The site on YceD, a bacterial protein named for its role in large ribosomal RNA accumulation, poses a mixed chemical problem. A stretch crowded with aspartate and glutamate lies beside a surface of leucine, proline and phenylalanine, and a 64-residue minibinder has to meet both with one small fold. All structures and binding effects here are computed, and only experiments could confirm them.

Target sequence: MFARPFIDSVDFARNGKEMRGEIAVSELSRLADLLAKPDGLLTYKVLGFREEGRDMLEVSLQGVCTLRCQRCLSELEYPVKLVSRLWLLPASKLDEAEEDDEVDAIEAEPRLDVLALIEEELLLGLPFAPRHPEGECAPAANDLKQKVSPFAVLAGLKK

Starting binder: QLKKVRYNALKRRAYKGADIIEKEGKTEKEREFLFEQFLKMMEKAGLGEQFREILLKVLEERNQ

This is the structural model for those sequences.
């Protein structure tokens, strides 16, 4: 078992470093309420680069997780494929990224927790209302013992 | 308390949330319900305060 990975974020960007790894979905505790079951494996890549004078990280995430369909409330196998570009800035300058719609900023940490970064990218990339493709399921009847989705409530009202 | 400012990610999610609220929220009560549910989801990520502010701005702009 390898230790939890940390990187010097600016060093990664300036030296074009790359890290790859895998993480079990069950290890992402912040996602627990969103998952229908803990199964799944994600592969990730963190790539450092410079672009137009900016220190950058590109975070790629790929794999599968099991979400709860917000129409039928059953298991939904969700293919994860996310790519994010993050501008590394001192905490005092983070506001500068708000003017560039194509890039986010994070604090340039000398000891950046890679798995925490991956978990946050996944949280920010998952859909608010995951659903099976149209026609592949029907609205479920609400049950007070189940986690209530706003869309299940709205679907019941529309009928 | 803003060690990480993920403004553009939150903005993109706020646009998606606003789209859902407009499509599915037929009444003011339904829109308020959706608003609170999306905020709860973002609070689990530790980004609820910023998300609330951004989503309100998006909804106000679209109500023009």
């Amino acid at each position: 078992m390898f230790a939890r990975p940390f990187i010097d974020s600016v060093d990664f960007a300036r030296n074009g470093k790359e890290m790859r790894g895998e993480i079990a979905v069950s290890e992402l505790s912040r996602l627990a309420d969103l998952l229908a079951k803990p199964d799944g494996l994600l592969t990730y890549k963190v790539l450092g680069f410079r672009e137009e004078g900016r220190d950058m990280l590109e975070v790629s995430l790929q794999g599968v997780c099991t979400l709860r369909c917000q129409r039928c409330l059953s298991e939904l196998e969700y293919p994860v494929k996310l790519v994010s570009r993050l501008w590394l800035l001192p905490a005092s300058k983070l506001d500068e990224a708000e003017e560039d719609d194509e890039v986010d900023a994070i604090e340039a940490e000398p000891r950046l927790d890679v798995l925490a970064l991956i978990e946050e990218e996944l949280l920010l990339g998952l859909p608010f209302a995951p659903r099976h493709p149209e026609g592949e399921c029907a609205p479920a009847a609400n049950d007070l013992k189940q986690k209530v989705s706003p869309f299940a409530v709205l679907a019941g009202l529309k009928k | 308390q803003l060690k990480k400012v993920r403004y553009n990610a939150l903005k993109r999610r706020a646009y998606k949330g606003a789209d859902i609220i407009e499509k599915e929220g037929k009444t003011e009560k339904e829109r308020e319900f959706l608003f609170e549910q999306f905020l709860k989801m973002m609070e689990k990520a530790g980004l609820g305060e910023q998300f609330r502010e951004i989503l309100l701005k998006v909804l106000e702009e679209r109500n023009q």

## Variant 1: M42D and K44N

In the binder's second helix, M42 rests against target F128, and K44 forms a salt bridge with target D33. Mutating both ranks worse than the start. Each replacement only grazes its partner, so lost nonpolar packing, the lost charge pair or both could be responsible.

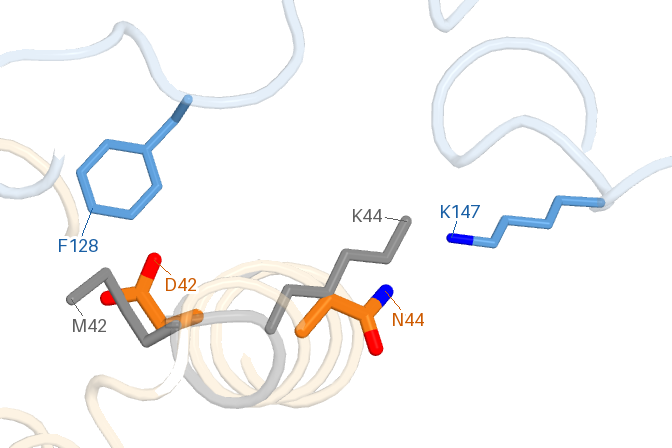
M42D and K44N near target F128 and K147, with old side chains gray, new ones orange and target residues blue. Here and below, any dashes link polar atoms that lie close in one sampled model; the discussion ignores those that don't recur across predictions.

## Variant 2: K4F and A45D

K4, on the binder's strand, touches target I106 and pairs with E120, while A45 in the second helix meets target L123 and R30. The prediction is essentially unchanged, and the start is kept. F4 still covers I106, and D45 forms a salt bridge with R30, perhaps offsetting the one lost.

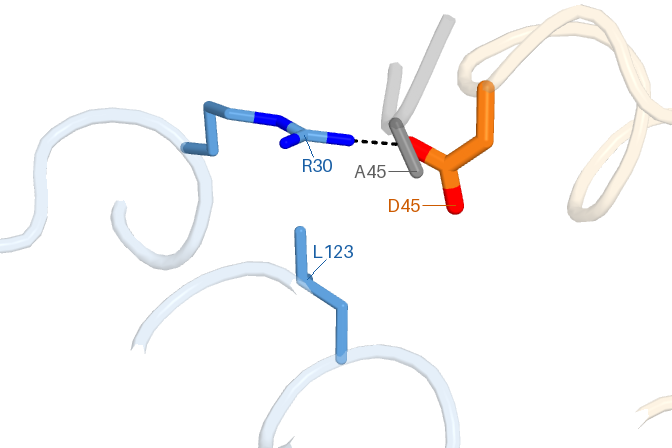
A45D beside target R30 and L123.

## Variant 3: R6V

The strand residue R6 bridges two target carboxylates, D104 and E121. With valine, the design comes out far behind in the prediction. No reliable pose emerges, plausibly because a short, neutral side chain cannot pair with either acid.

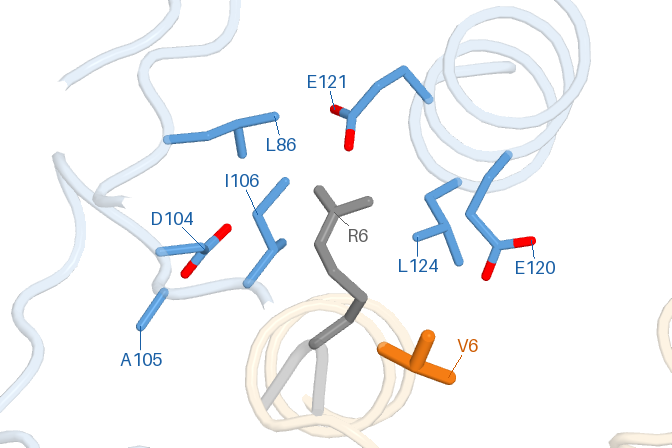
R6V with target D104, E120 and E121.

## Variant 4: R6L

Leucine puts a larger hydrocarbon in place of the same arginine, the partner of target D104 and E121. It ranks far worse than the start. Again the binder cannot be placed with confidence, suggesting that nonpolar bulk is no substitute for charge and reach.

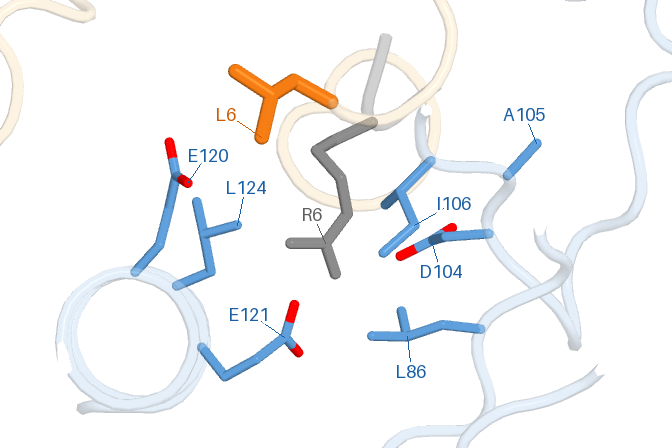
R6L with target D104, E121 and L124.

## Variant 5: F33W

F33, in the binder's second helix, lies against target P150. Tryptophan ranks about level with the start and is not kept. The pose shifts, W33 finds no lasting contact, and binder Q37 also leaves P150. The contacts do not explain why this costs so little.

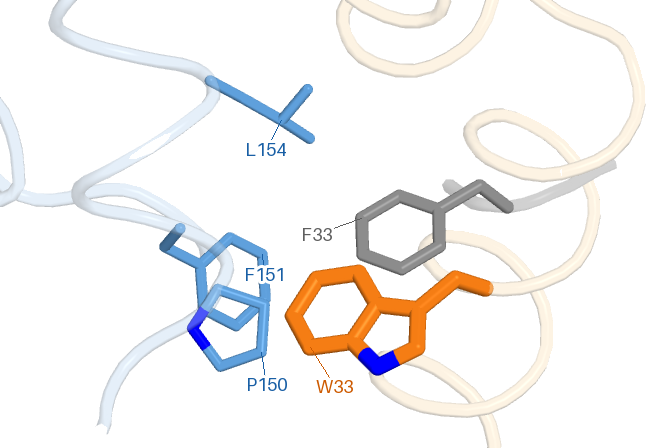
F33W near target P150, F151 and L154.

## Variant 6: F33Y

Tyrosine adds a hydroxyl to the ring that sits on target P150. This variant comes out ahead in the prediction and becomes the best design so far. Y33 retains the proline contact, hydrogen-bonds to its backbone and reaches target V153 and L157. The hydroxyl probably anchors a ring that already fits, and F33Y is carried forward.

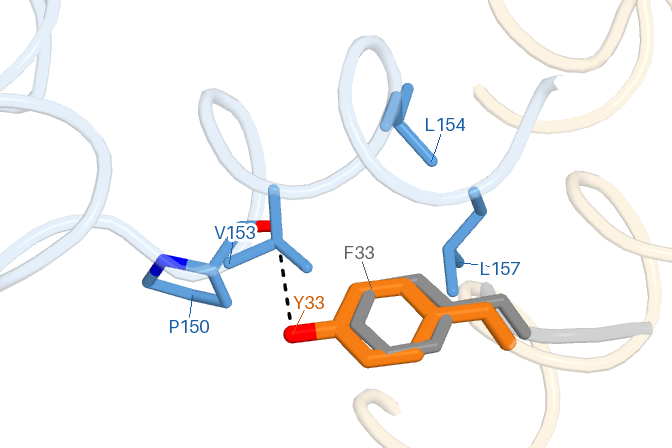
F33Y among target P150, V153 and L157.

## Variant 7: K4G and R6M

In the Y33 design, K4 lies against target I106 and E120, while R6 touches target L86 and pairs with D104 and E121. The double mutation ranks worse. G4 and M6 only brush the target, although binder L2 picks up target L117 and E120. The missing salt bridges are a likely cause, but glycine may also loosen the strand.

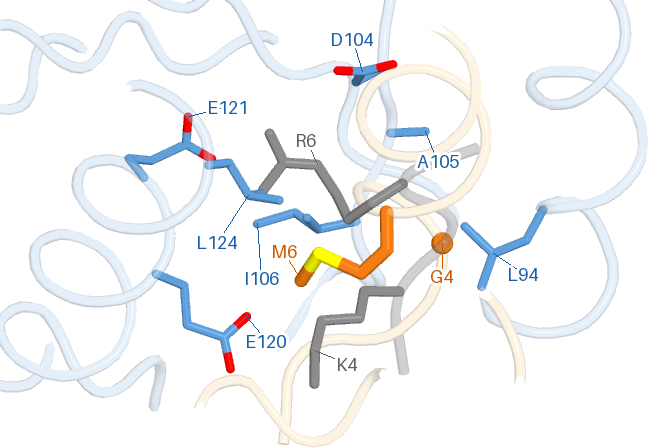
K4G and R6M with target D104, I106, E120 and E121.

## Variant 8: A45E and L47A

Where the binder's second helix gives way to its third, A45 and L47 touch target L123 and L124, respectively. The variant falls far behind in the prediction, with no dependable pose. A charge beside one leucine and reduced coverage of the other could each hurt, and their effects cannot be separated.

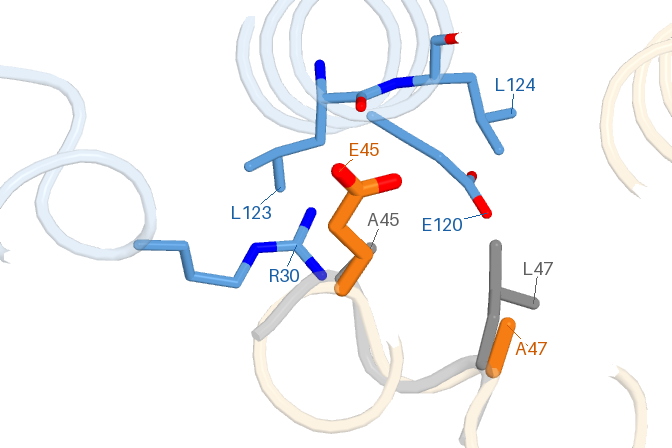
A45E and L47A, laid onto the earlier pose, near target R30, L123 and L124.

## Variant 9: R13V and K29I

From the binder's first helix, R13 hydrogen-bonds to the backbone of target L124 and L126 and leans on F128. K29, in the second helix, scarcely reaches target L157. The pair of mutations ranks far worse. V13 keeps only an L124 contact, I29 has no stable partner, and the shifted binder loses contacts with target I106 and E107. The lost hydrogen bonds seem the likeliest cause, though R13V is not tested alone.

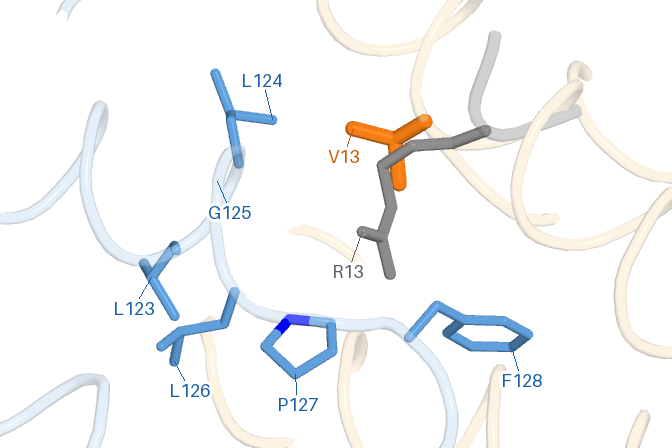
R13V beside target L124, L126 and F128.

## Variant 10: R6K and Y33E

Binder R6 holds target D104 and E121, and Y33 holds target P150. Replacing both comes out behind in the prediction. In a shifted pose, K6 pairs with E121 but not D104, and E33 makes no persistent contact. Lysine appears to do only part of arginine's job, but losing the ring may matter too.

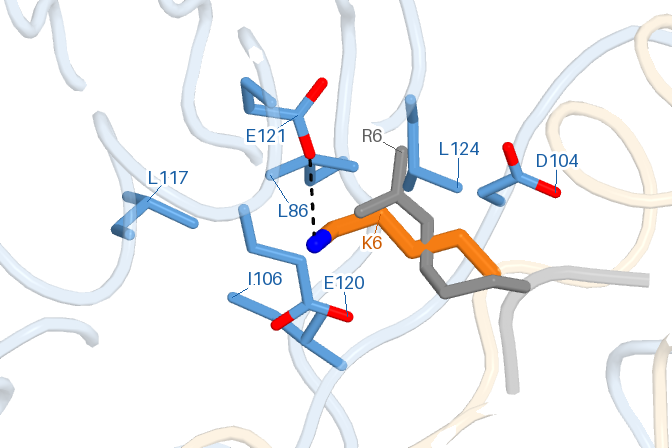
R6K with target D104, I106, E121 and L124.

## Variant 11: R6H

Histidine now replaces the arginine that spans target D104 and E121. The result ranks far worse than the Y33 design. H6 hydrogen-bonds to target E120 and E121, but the pose moves and binder K3 loses its backbone pairing with target E107. A shorter, mostly neutral side chain probably cannot hold the same arrangement.

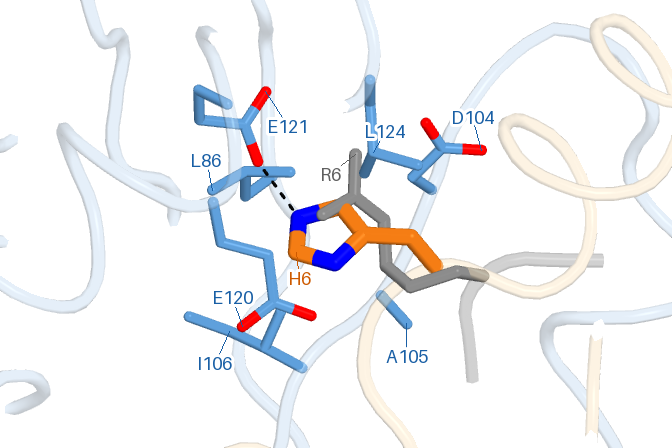
R6H near target D104, E120 and E121.

## Variant 12: L39I and M41F

Both positions lie in the binder's second helix, where L39 has no regular target partner and M41 touches target F128. This variant comes out far ahead in the prediction, and both mutations join Y33 in the best design so far. F41 spans target F128 and L34, while I39 remains off the interface. Binder Q37 gains target F151, and binder M42 gains target L124. A broad, rigid ring plausibly fills this nonpolar patch better than methionine, although I39 could contribute through the fold.

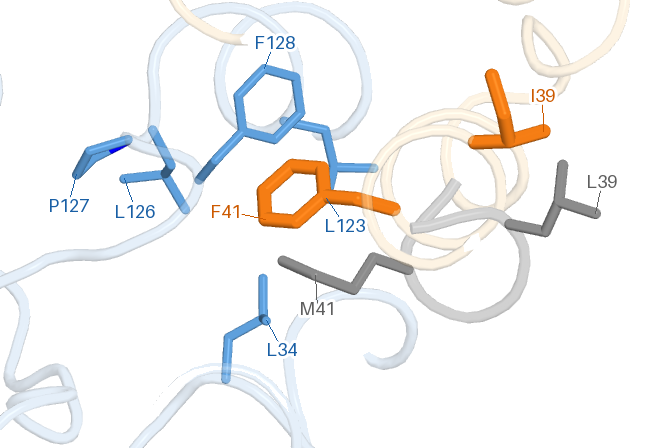
L39I and M41F with target L34, L123 and F128.

## Variant 13: R13G and K26W

Binder R13 grips the target backbone at L124 and L126, and the loop residue K26 touches target K158. Against the new best, this variant ranks far worse and yields no trustworthy pose. Glycine removes the hydrogen-bonding side chain and may destabilize the helix, though tryptophan could share the blame.

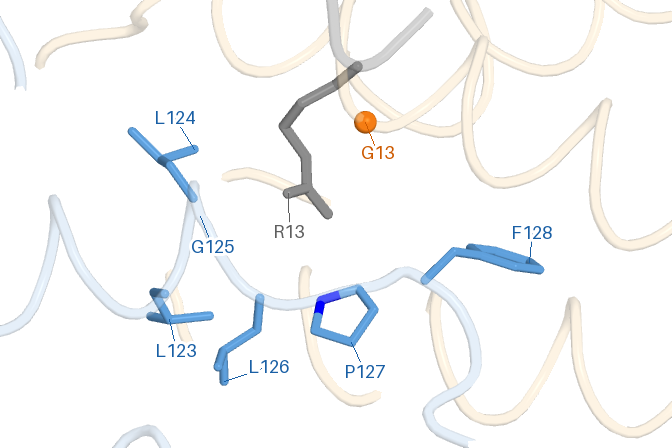
R13G with target L124, L126 and F128.

## Variant 14: L2R

Near the binder's amino terminus, L2 nestles among target I106, E107, E109 and L112. Arginine leaves the ranking about where it was and is not adopted. It forms salt bridges with target E109 and E120 but gives up most of the packing, apparently an even trade.

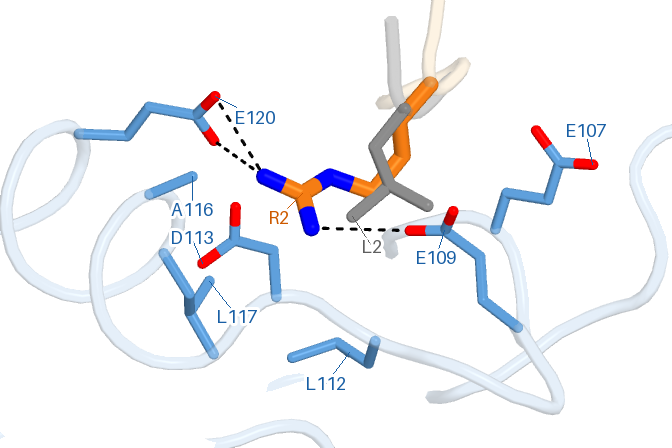
L2R among target E109, L112 and E120.

## Variant 15: F38I

F38, in the binder's second helix, contacts target F128 and F151. Isoleucine puts the design far behind in the prediction. It still touches both rings, but binder M42 loses target L124, and binder L2 loses target I106 and E107. A smaller, branched side chain presumably fits less closely, even with the same partners.

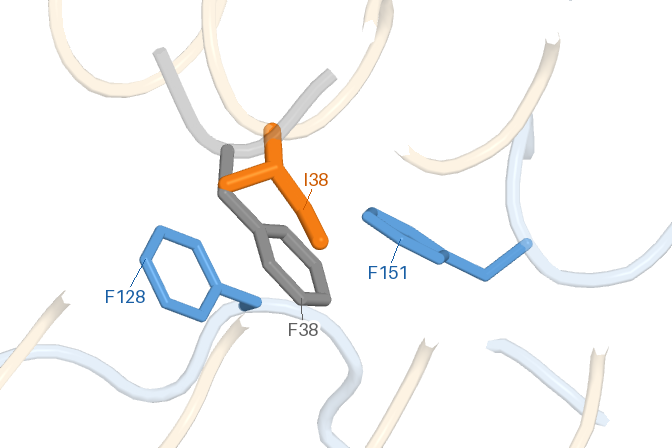
F38I against target F128 and F151.

## Variant 16: R12N and E24Q

In the binder's first helix, R12 only skims target D104, and E24 forms a salt bridge with target R131. The variant ranks about the same and is not kept. N12 has no consistent contact, and Q24 lightly touches target L154, L157 and K158, suggesting that the R131 bridge is dispensable.

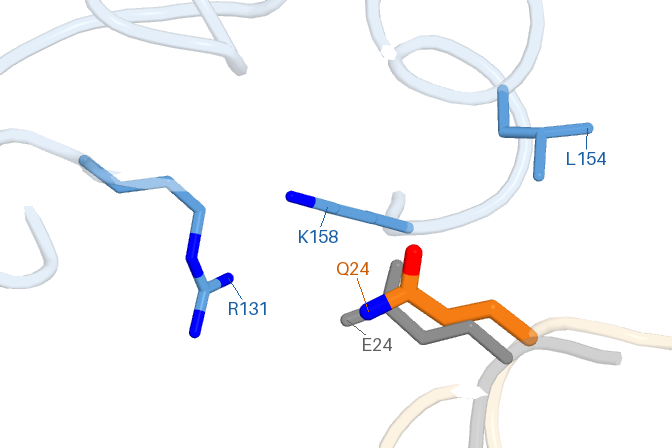
E24Q near target R131, L154 and K158.

## What the predictions favor

The best design overall carries F33Y, L39I and M41F, and ranks far better than the start in predicted binding.

Its sequence: QLKKVRYNALKRRAYKGADIIEKEGKTEKEREYLFEQFIKFMEKAGLGEQFREILLKVLEERNQ

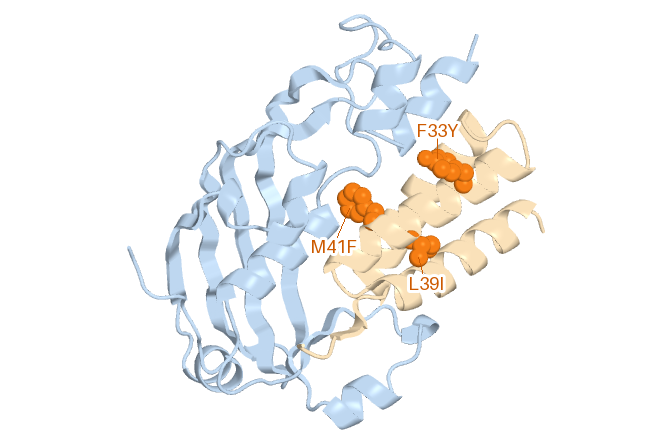
The whole final complex, with the target pale blue, the binder pale orange and the side chains changed by F33Y, L39I and M41F as orange spheres.

On the acidic side, the predictions favor a short binder strand that pairs with the target backbone and presents arginine at position 6 to both D104 and E121. They also favor arginine at 13, bonding to the target backbone at L124 and L126, although that evidence comes from double mutations.

On the nonpolar side, they favor aromatic rings along the binder's second helix: tyrosine at 33 for target P150, phenylalanine at 38 for target F128 and F151, and probably phenylalanine at 41, tested only with I39, for target L34 and F128. Binder M42 and L47 seem best left large and nonpolar.

The changes to avoid are replacing either key arginine and thinning the nonpolar face. Greater size alone brings no predicted gain at position 33, and rearranging peripheral salt bridges, as at binder positions 2 and 24, makes little difference.